# Editing a minibinder against an NADP-dependent oxidoreductase domain-containing protein

Target, an NADP-dependent oxidoreductase domain-containing protein: MEHRNLGGLLNVSVIGLGCLPMVGYYGGKYEKKDMIALIRHAYEKGVTFFDTAEVYGPYTSEEWVGEALAPFRDKVRIGTKFGFGVEEKQPTALNSRPDHIRRAVEGSLRRLRTDHIDLLYQHRVDPNVPMEEVAGTVKDLMQEGKVLHWGLSEASARSIRRAHAVCPLSAVQSEYAIWWREPETKIFPTLEELGIGFVPIARWDVRSLRV

Starting minibinder: SIFEDVKDILRFMFELGIERASLQFVIIPPSEIRKIRKIFQELLEKLQRGEITEEEVEEITKELVKKYEKEGKHVEAAMVTVNYFDLLYKVYSQ

Co-folded model of the target and the binder:
């Protein structure tokens, strides 16, 4: 179980837990104690990678992940994301301006109860902020020791190349399904050329699975 | 096996009343993704044409997972496992 270190550059389990559904995004209402139990159950089954975001809840997913993982923080890797504004407990427009990125990361560190993020994603590319400025800001945070690796979520091949040239990416996260071919046409060749890892996200209705 | 571990996590989610699961793979070489996806695309087509059953798909999946685990290819075994559940999701949610 704890011997699933096959991912290469980032030493994690081969399966990660996505921490969006626990905050009721898809309509459910869940108690904190049950979601902490889920996170810890996944760890007991060998999951060492936990994916969250500032906007999940908002804030609540990071808070619950931070509490759940605190007793064994050094044995796990935490991924989170910036890039949406938050007002009145609701996501707002995309905002990846350097000052906002820094505030978002500082908030994430506090909620996650840690001094570093293992994998920081830009959640969505912000068309109003040059990618080079985003990458430069993350590079500064990495030099400060607050971020160890970074990536992009749902980004084009062009955005990936621009970001990587300024601050090398470790991962690109994207929705994945057997029938979804878009990553294969432009994304996979770009990732192979640059040596960037791909992190597919699988989302399923649990009732539709025969578990 | 990874197949059984993922199945157990999904069962735990079901018991807690979670409606949607979100799982992801850790950094994976794109060439291995293409290879495994092609296998499951072919299995999905056969299943939809009635040429194989769901039970047969599960057995093929378990044998692939077992083969990869014996070879120390745990990333590939995880990818096979998740492609299996993605196949089931495609069949029953669309």
């Amino acid at each position: 179980m704890e011997h699933r270190n096959l991912g290469g550059l980032l030493n994690v389990s081969v399966i990660g837990l996505g921490c969006l559904p626990m905050v009721g995004y898809y309509g459910g209402k869940y108690e904190k104690k049950d979601m902490i139990a889920l996170i810890r159950h996944a760890y007991e089954k060998g999951v060492t990678f936990f994916d969250t975001a500032e906007v999940y809840g908002p804030y609540t997913s990071e808070e619950w992940v931070g509490e759940a993982l605190a007793p064994f923080r050094d044995k796990v890797r935490i991924g989170t994301k910036f890039g949406f504004g938050v007002e009145e407990k609701q996501p707002t427009a995309l905002n990846s301006r350097p000052d906002h990125i820094r505030r978002a990361v500082e908030g994430s560190l506090r909620r996650l109860r840690t001094d570093h993020i293992d994998l920081l994603y830009q959640h969505r590319v912000d068309p109003n902020v040059p990618m080079e400025e985003v990458a430069g800001t993350v590079k500064d945070l990495m030099q400060e020791g607050k971020v160890l690796h970074w990536g992009l979520s749902e980004a084009s091949a062009r955005s990936i190349r621009r970001a990587h040239a300024v601050c090398p990416l470790s991962a690109v996260q994207s929705e994945y399904a057997i029938w979804w071919r878009e990553p294969e046409t432009k994304i996979f060749p770009t990732l192979e050329e640059l040596g960037i890892g791909f992190v597919p996200i699988a989302r399923w209705d649990v009732r539709s699975l025969r578990v | 096996s990874i197949f059984e571990d993922v199945k157990d996590i999904l069962r735990f989610m079901f018991e807690l009343g979670i409606e949607r699961a979100s799982l992801q793979f850790v950094i994976i070489p794109p060439s291995e993704i293409r290879k495994i996806r092609k296998i499951f695309q072919e299995l999905l087509e056969k299943l939809q044409r009635g040429e194989i059953t769901e039970e047969e798909v599960e057995e093929i999946t378990k044998e692939l997972v077992k083969k990869y685990e014996k070879e120390g290819k745990h990333v590939e075994a995880a990818m096979v496992t998740v492609n299996y559940f993605d196949l089931l999701y495609k069949v029953y949610s669309q």

Every structure and outcome here is a computed prediction, and none has been confirmed by experiment.

1. Q: What does L87P, in the binder's fourth helix, do to the starting design? A: It is expected to make little difference, so the start remains the working design. Leu87 only grazes the target's Ile178, whereas the proline is modelled against target Arg203 and Trp204. Proline usually strains a helix, and the contacts do not explain why it is tolerated here.

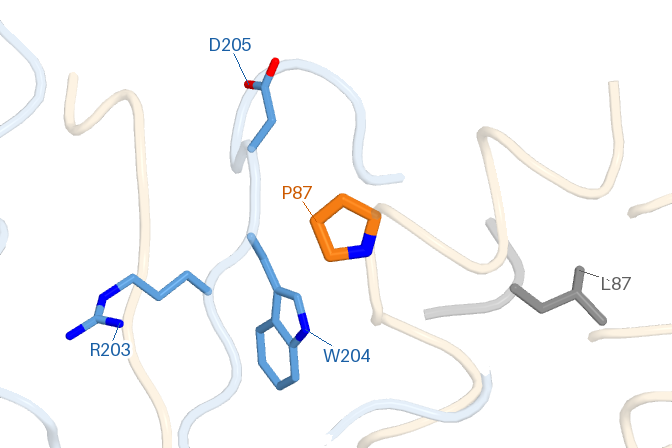
L87P near target Arg203, Trp204 and Asp205, with the old binder laid onto the new pose, the old side chain gray, the new one orange and target residues blue. These views use one predicted model apiece and draw its polar contacts as dashes; the text follows the consensus of the predictions, so the two can differ.

2. Q: How does a candidate fare with S22N in the binder's strand and K90Y in its fourth helix? A: About as well as the working design, and neither edit is kept. Asn22 retains serine's backbone hydrogen bond to target Gly18 and its contacts with target Pro21 and Arg203. Tyr90 rests on the target's Trp179, as lysine did. Both new residues seem simply to take over the old jobs.

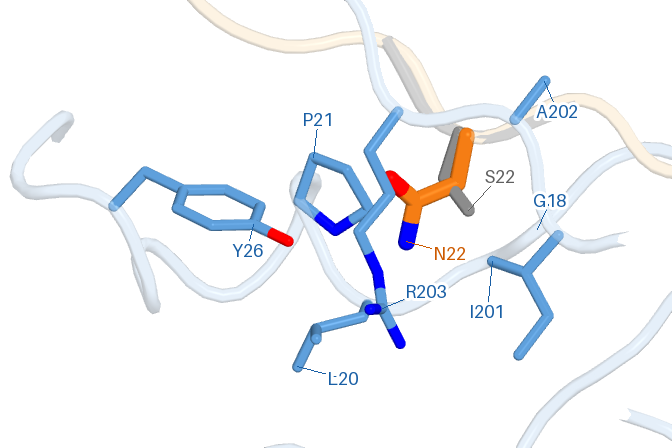
S22N among target residues including Gly18, Pro21 and Arg203.

3. Q: What about R37H in the second helix with Y92R in the fourth? A: The pair should neither help nor hurt, and is set aside. His37 stays against target Tyr176 and Ile178, giving up a salt bridge to target Glu184 but escaping the like charge of nearby Arg181. Arg92 gains a hydrogen bond to the backbone of target Leu209, yet brings a positive charge close to target Arg210. Gains and losses may cancel.

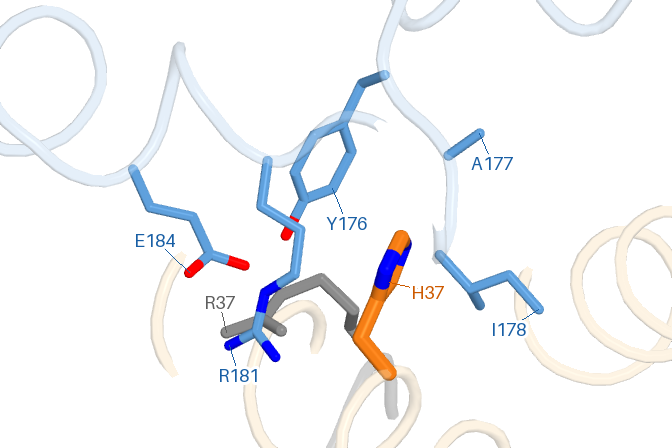
R37H with target Tyr176, Ile178, Arg181 and Glu184.

4. Q: Does V6L, in the first helix, change the prediction? A: Not appreciably, so valine stays. Both side chains lean on the target's Ile15. Leucine's extra carbon finds no new partner, which suggests that either aliphatic residue serves this hydrophobic contact.

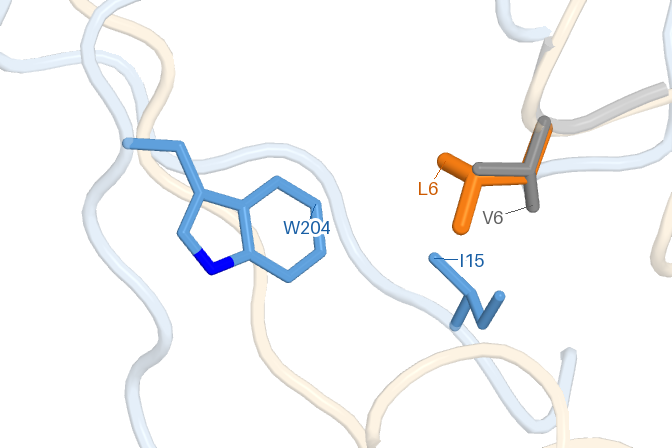
V6L beside target Ile15 and Trp204.

5. Q: What follows from A21V in the strand? A: The expected effect is neutral, and alanine is retained. Valine preserves the backbone hydrogen bond to target Trp204 and adds side-chain contact with that residue and target Val206. Meanwhile the binder's Leu10 loses touch with the same tryptophan, so the packing may be redistributed more than improved.

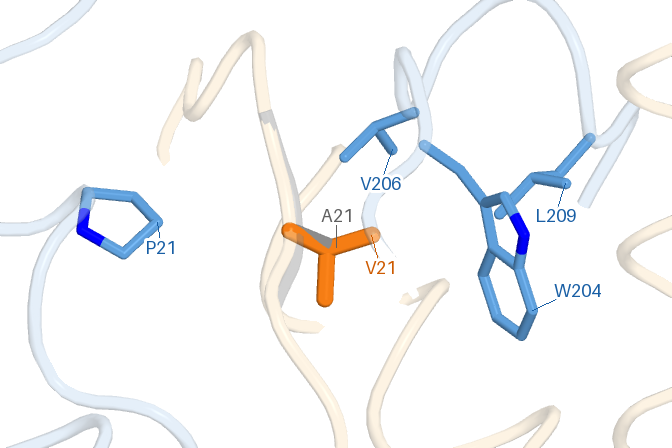
A21V with target Pro21, Trp204, Val206 and Leu209.

6. Q: How does K90W fare on its own? A: It comes out level with the working design and is not carried forward. Tryptophan lies against the target's Trp179, just as lysine and tyrosine did. The hydrocarbon part of lysine apparently does as much here as an aromatic ring.

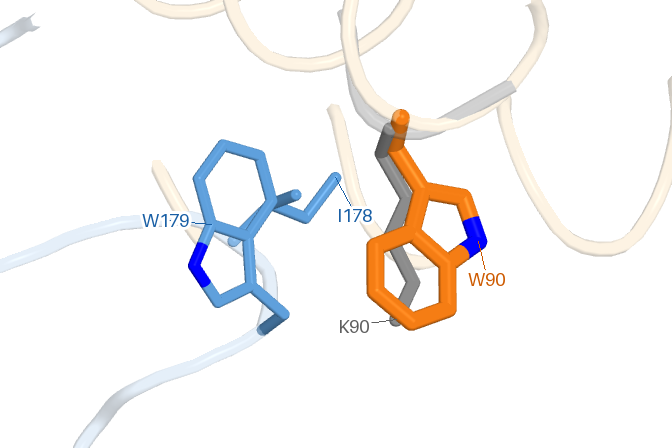
K90W next to target Ile178 and Trp179.

7. Q: What if H74F accompanies K90Y, both in the fourth helix? A: No real change is expected, and the working design stands. His74 only brushes target Val14, while Phe74 meets target Glu2, a charged residue that probably offers a nonpolar ring little. Tyr90 once more takes lysine's place against target Trp179.

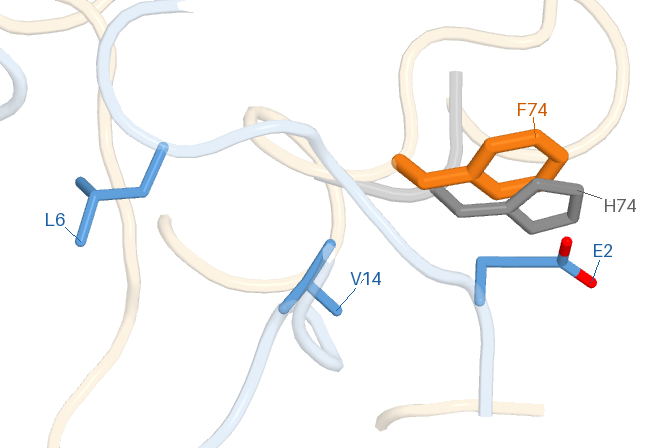
H74F with target Glu2, Leu6 and Val14.

8. Q: Does L23M, in the middle of the strand, help or hurt? A: It is expected to do neither, so leucine stays. The backbone hydrogen bond to target Ala202 survives, while the side chain trades the target's Leu17 for its Trp204. This looks like an even exchange of hydrophobic partners.

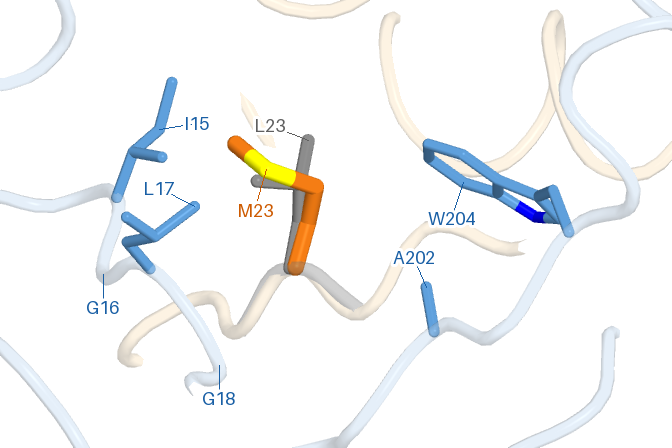
L23M among target residues including Leu17, Ala202 and Trp204.

9. Q: What happens with A78Y in the fourth helix? A: This edit is expected to hurt and is dropped. Ala78 sits against target Val14, and tyrosine extends to target Ile15 as well. However, the binder's strand loses contacts: Leu23 with target Leu17, Gln24 with target Phe49, and Phe25 with target Ile15. The large ring may crowd the neighbouring strand.

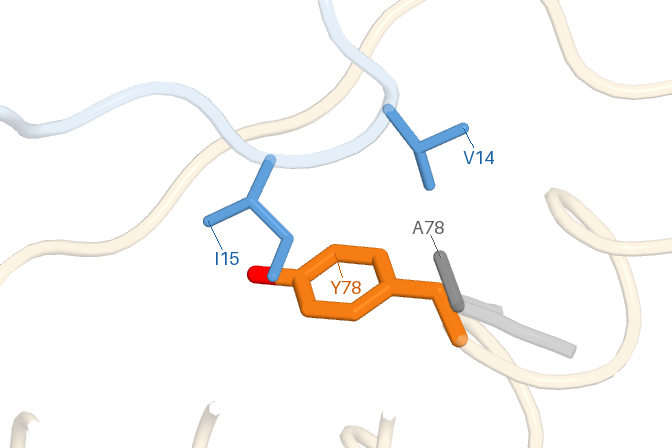
A78Y beside target Val14 and Ile15.

10. Q: How does the first helix take F12T? A: The edit is expected to hurt, so phenylalanine remains. Its ring lies across Leu38 and His41 on a target helix. Threonine hydrogen-bonds to the histidine but no longer reaches the leucine, which the binder's Leu16 now touches. A small polar residue seems a poor substitute for broad nonpolar cover on this helix.

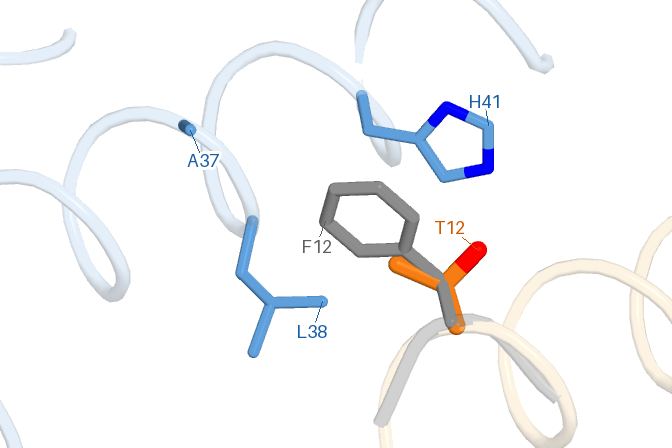
F12T with target Ala37, Leu38 and His41.

11. Q: What does F25V, at the end of the strand, bring? A: It is expected to help greatly, and this candidate becomes the working design. Valine gives up phenylalanine's contact with target Ile15 but keeps both the packing and the backbone hydrogen bond with target Pro200. Elsewhere, the binder's Ile2 and Asp5 engage target Met1, and its Ile27 reaches target Leu6. A compact, beta-branched residue suits a strand, and removing the ring may let the surrounding parts of both chains settle together.

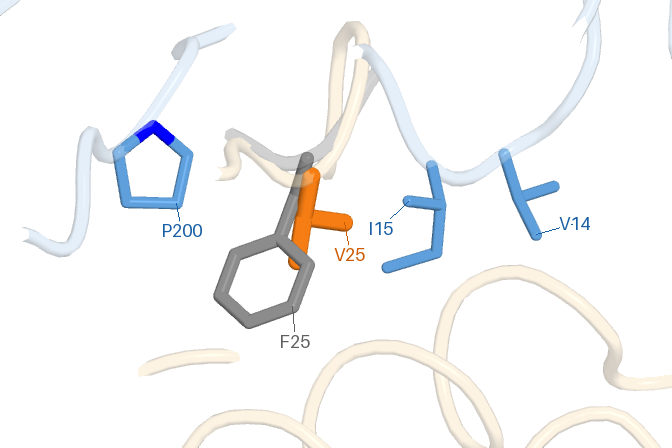
F25V with target Val14, Ile15 and Pro200.

12. Q: With Val25 in place, what does the neighbouring edit Q24G do? A: It is expected to hurt and is not adopted. Gln24 fits among the target's Gly16, Asp51, Val199 and Ile201. Glycine keeps only the backbone hydrogen bond to Gly16. The likely costs are an unfilled space and a more flexible strand, so backbone pairing alone appears insufficient here.

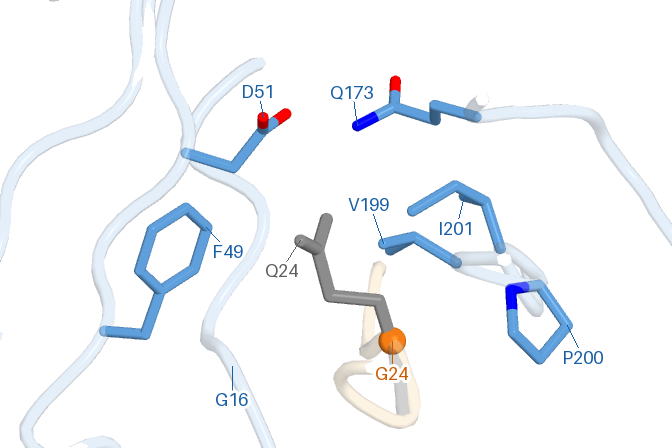
Q24G among target residues including Gly16, Asp51, Val199 and Ile201.

13. Q: Where does I33T, in the second helix, leave the design? A: Behind the working design: the edit is expected to hurt and is discarded. Ile33 touches a largely aromatic target patch made of Tyr176, Phe188, Phe198 and Pro200. Threonine holds on to only Tyr176 and Phe188. It also brings a hydroxyl that finds no hydrogen bond to the target, plausibly a liability in such nonpolar surroundings.

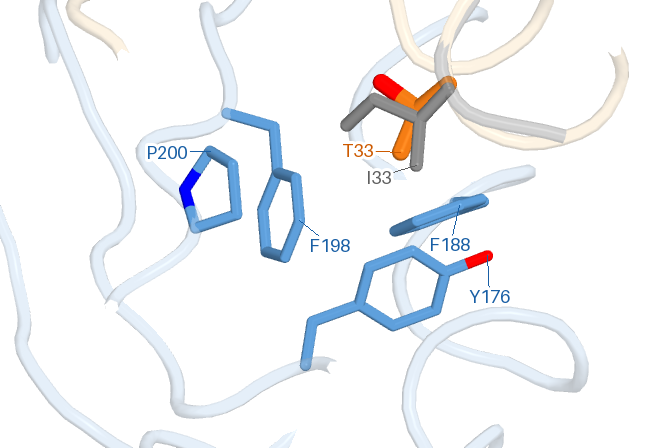
I33T with target Tyr176, Phe188, Phe198 and Pro200.

14. Q: What comes of combining R34W and Q41Y in the second helix? A: Together they are expected to hurt badly, and both are left behind. Trp34 keeps arginine's contact with target Glu184 and adds target Phe188. Tyr41 replaces a hydrogen bond to target Arg181 with packing against that residue and nearby Ile178 and Trp179. Farther off, the binder's Asp5, Val26 and Ile27 lose contacts. Two bulky rings may shift the fit, but the cost cannot be assigned to either edit alone.

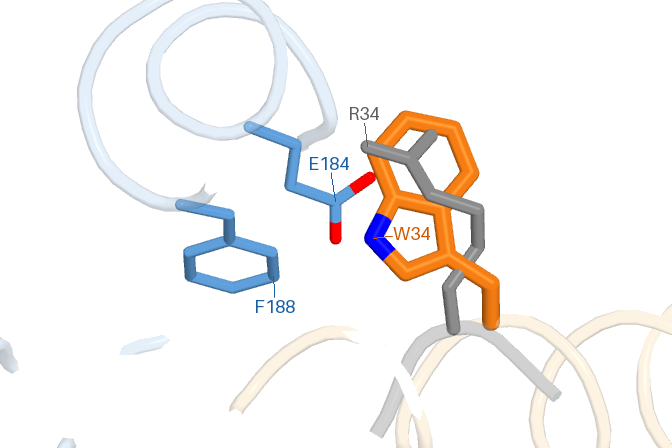
R34W beside target Glu184 and Phe188.

15. Q: And R20L at the start of the strand, with L88V in the fourth helix? A: This pair is expected to hurt a great deal, so the working design is unchanged. Arg20 lies along target Tyr26, Trp204 and Asp205. Leucine loses the tryptophan and removes a positive charge beside the aspartate. Leu88 only skims target Ser208 and Leu209, and valine makes no consistent contact. The contacts point toward position 20, though no candidate separates the edits.

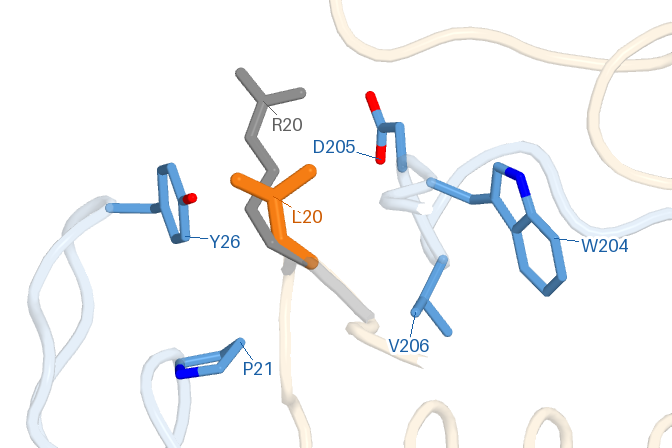
R20L among target residues including Tyr26, Trp204 and Asp205.

16. Q: Back at position 24, how does Q24R fare? A: Arginine is expected to hurt, and glutamine stays. The new residue keeps glutamine's contacts, reaches target Gln173 and forms a salt bridge with target Asp51. It also comes close to the target's positively charged Lys81, and that repulsion or the added bulk may outweigh the bridge. Taken with Q24G, this suggests a site suited to a medium-sized, uncharged side chain.

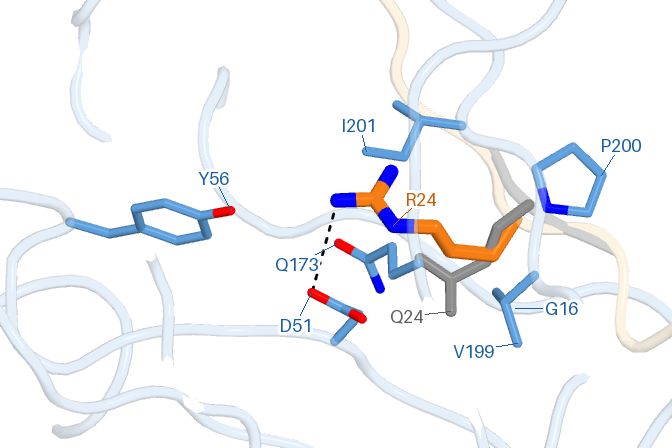
Q24R among target residues including Asp51, Gln173, Val199 and Ile201.

17. Q: What is the effect of V26M, in the loop after the strand? A: It is expected to help, and joins F25V in the working design. Methionine keeps valine's backbone hydrogen bond to target Val14 and its packing with target Val12, Val14 and Phe49, then stretches on to target Gly16 and Val199. A longer, flexible nonpolar chain probably fills this space against the target's strands more completely.

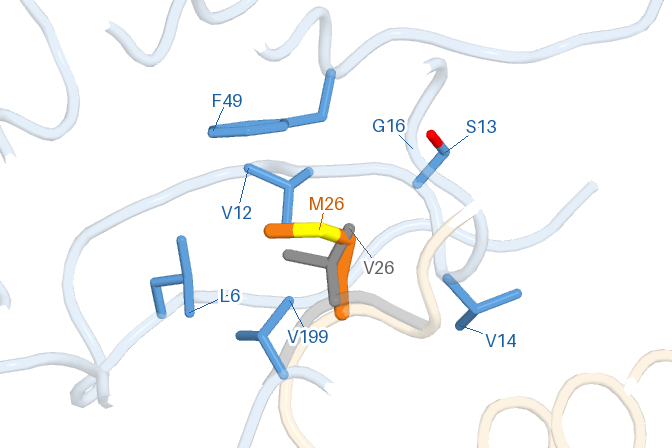
V26M among target residues including Val12, Val14, Gly16, Phe49 and Val199.

18. Q: How does a candidate do with I27F in that loop and I33A in the second helix? A: The combination is expected to help, and both edits are kept. Phe27 retains isoleucine's contacts with target Leu6 and Gly197 and its backbone pairing with target Phe198. It adds the target's Leu10, Val12 and Val199, plus a backbone hydrogen bond to target Arg4. Ala33 touches only target Phe188, while the binder's Ile28 now rests on Phe198. Unlike threonine, alanine brings no hydroxyl to that patch. The ring's wider packing may drive the gain, but neither edit is tried alone.

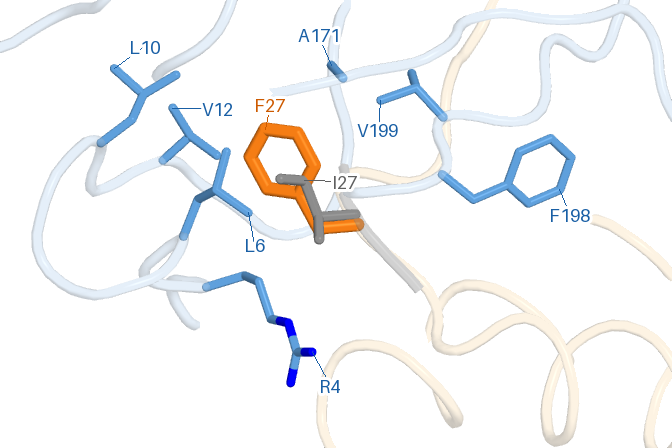
I27F among target residues including Arg4, Leu6, Leu10, Val12 and Val199.

The best design overall carries F25V, V26M, I27F and I33A. It is predicted to be far better than the start, with a confidently modelled interface.

Final minibinder: SIFEDVKDILRFMFELGIERASLQVMFIPPSEARKIRKIFQELLEKLQRGEITEEEVEEITKELVKKYEKEGKHVEAAMVTVNYFDLLYKVYSQ

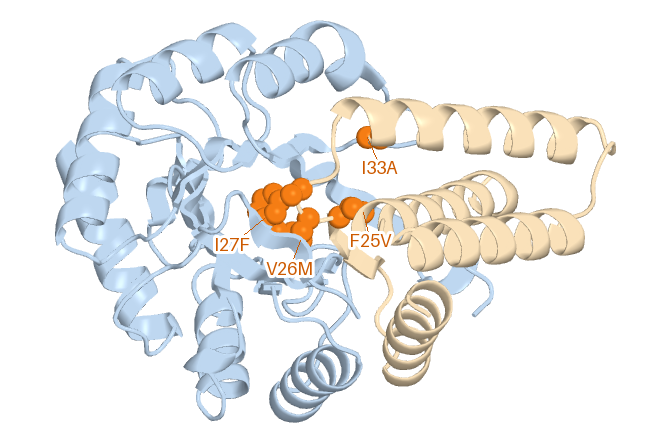
The whole final complex, with the target pale blue, the binder pale orange and side chains that differ from the start as orange spheres.

The predictions favor a binder whose strand and following loop, positions 20 to 28, pair backbone to backbone with the target on both sides. Along that stretch they favor Arg20, the uncharged Gln24, a compact Val25, and larger nonpolar residues in the loop: Met26, and Phe27 when accompanied by Ala33. The helices supply the surrounding contacts, with Phe12 covering target Leu38 and His41, a small Ala78 against target Val14, and the unedited Phe85, Asp86 and Tyr89 gathered around target Trp204. Binder positions 6, 21, 23 and 90 accept the alternatives tried, with no expected gain.

The predictions disfavor large rings at binder positions 25 and 78, threonine at 12 or 33, glycine or arginine at 24, and the pairs R34W with Q41Y and R20L with L88V. Extra bulk appears useful where it fills nonpolar space beside the target's strands, and is neutral or costly in the other places tried.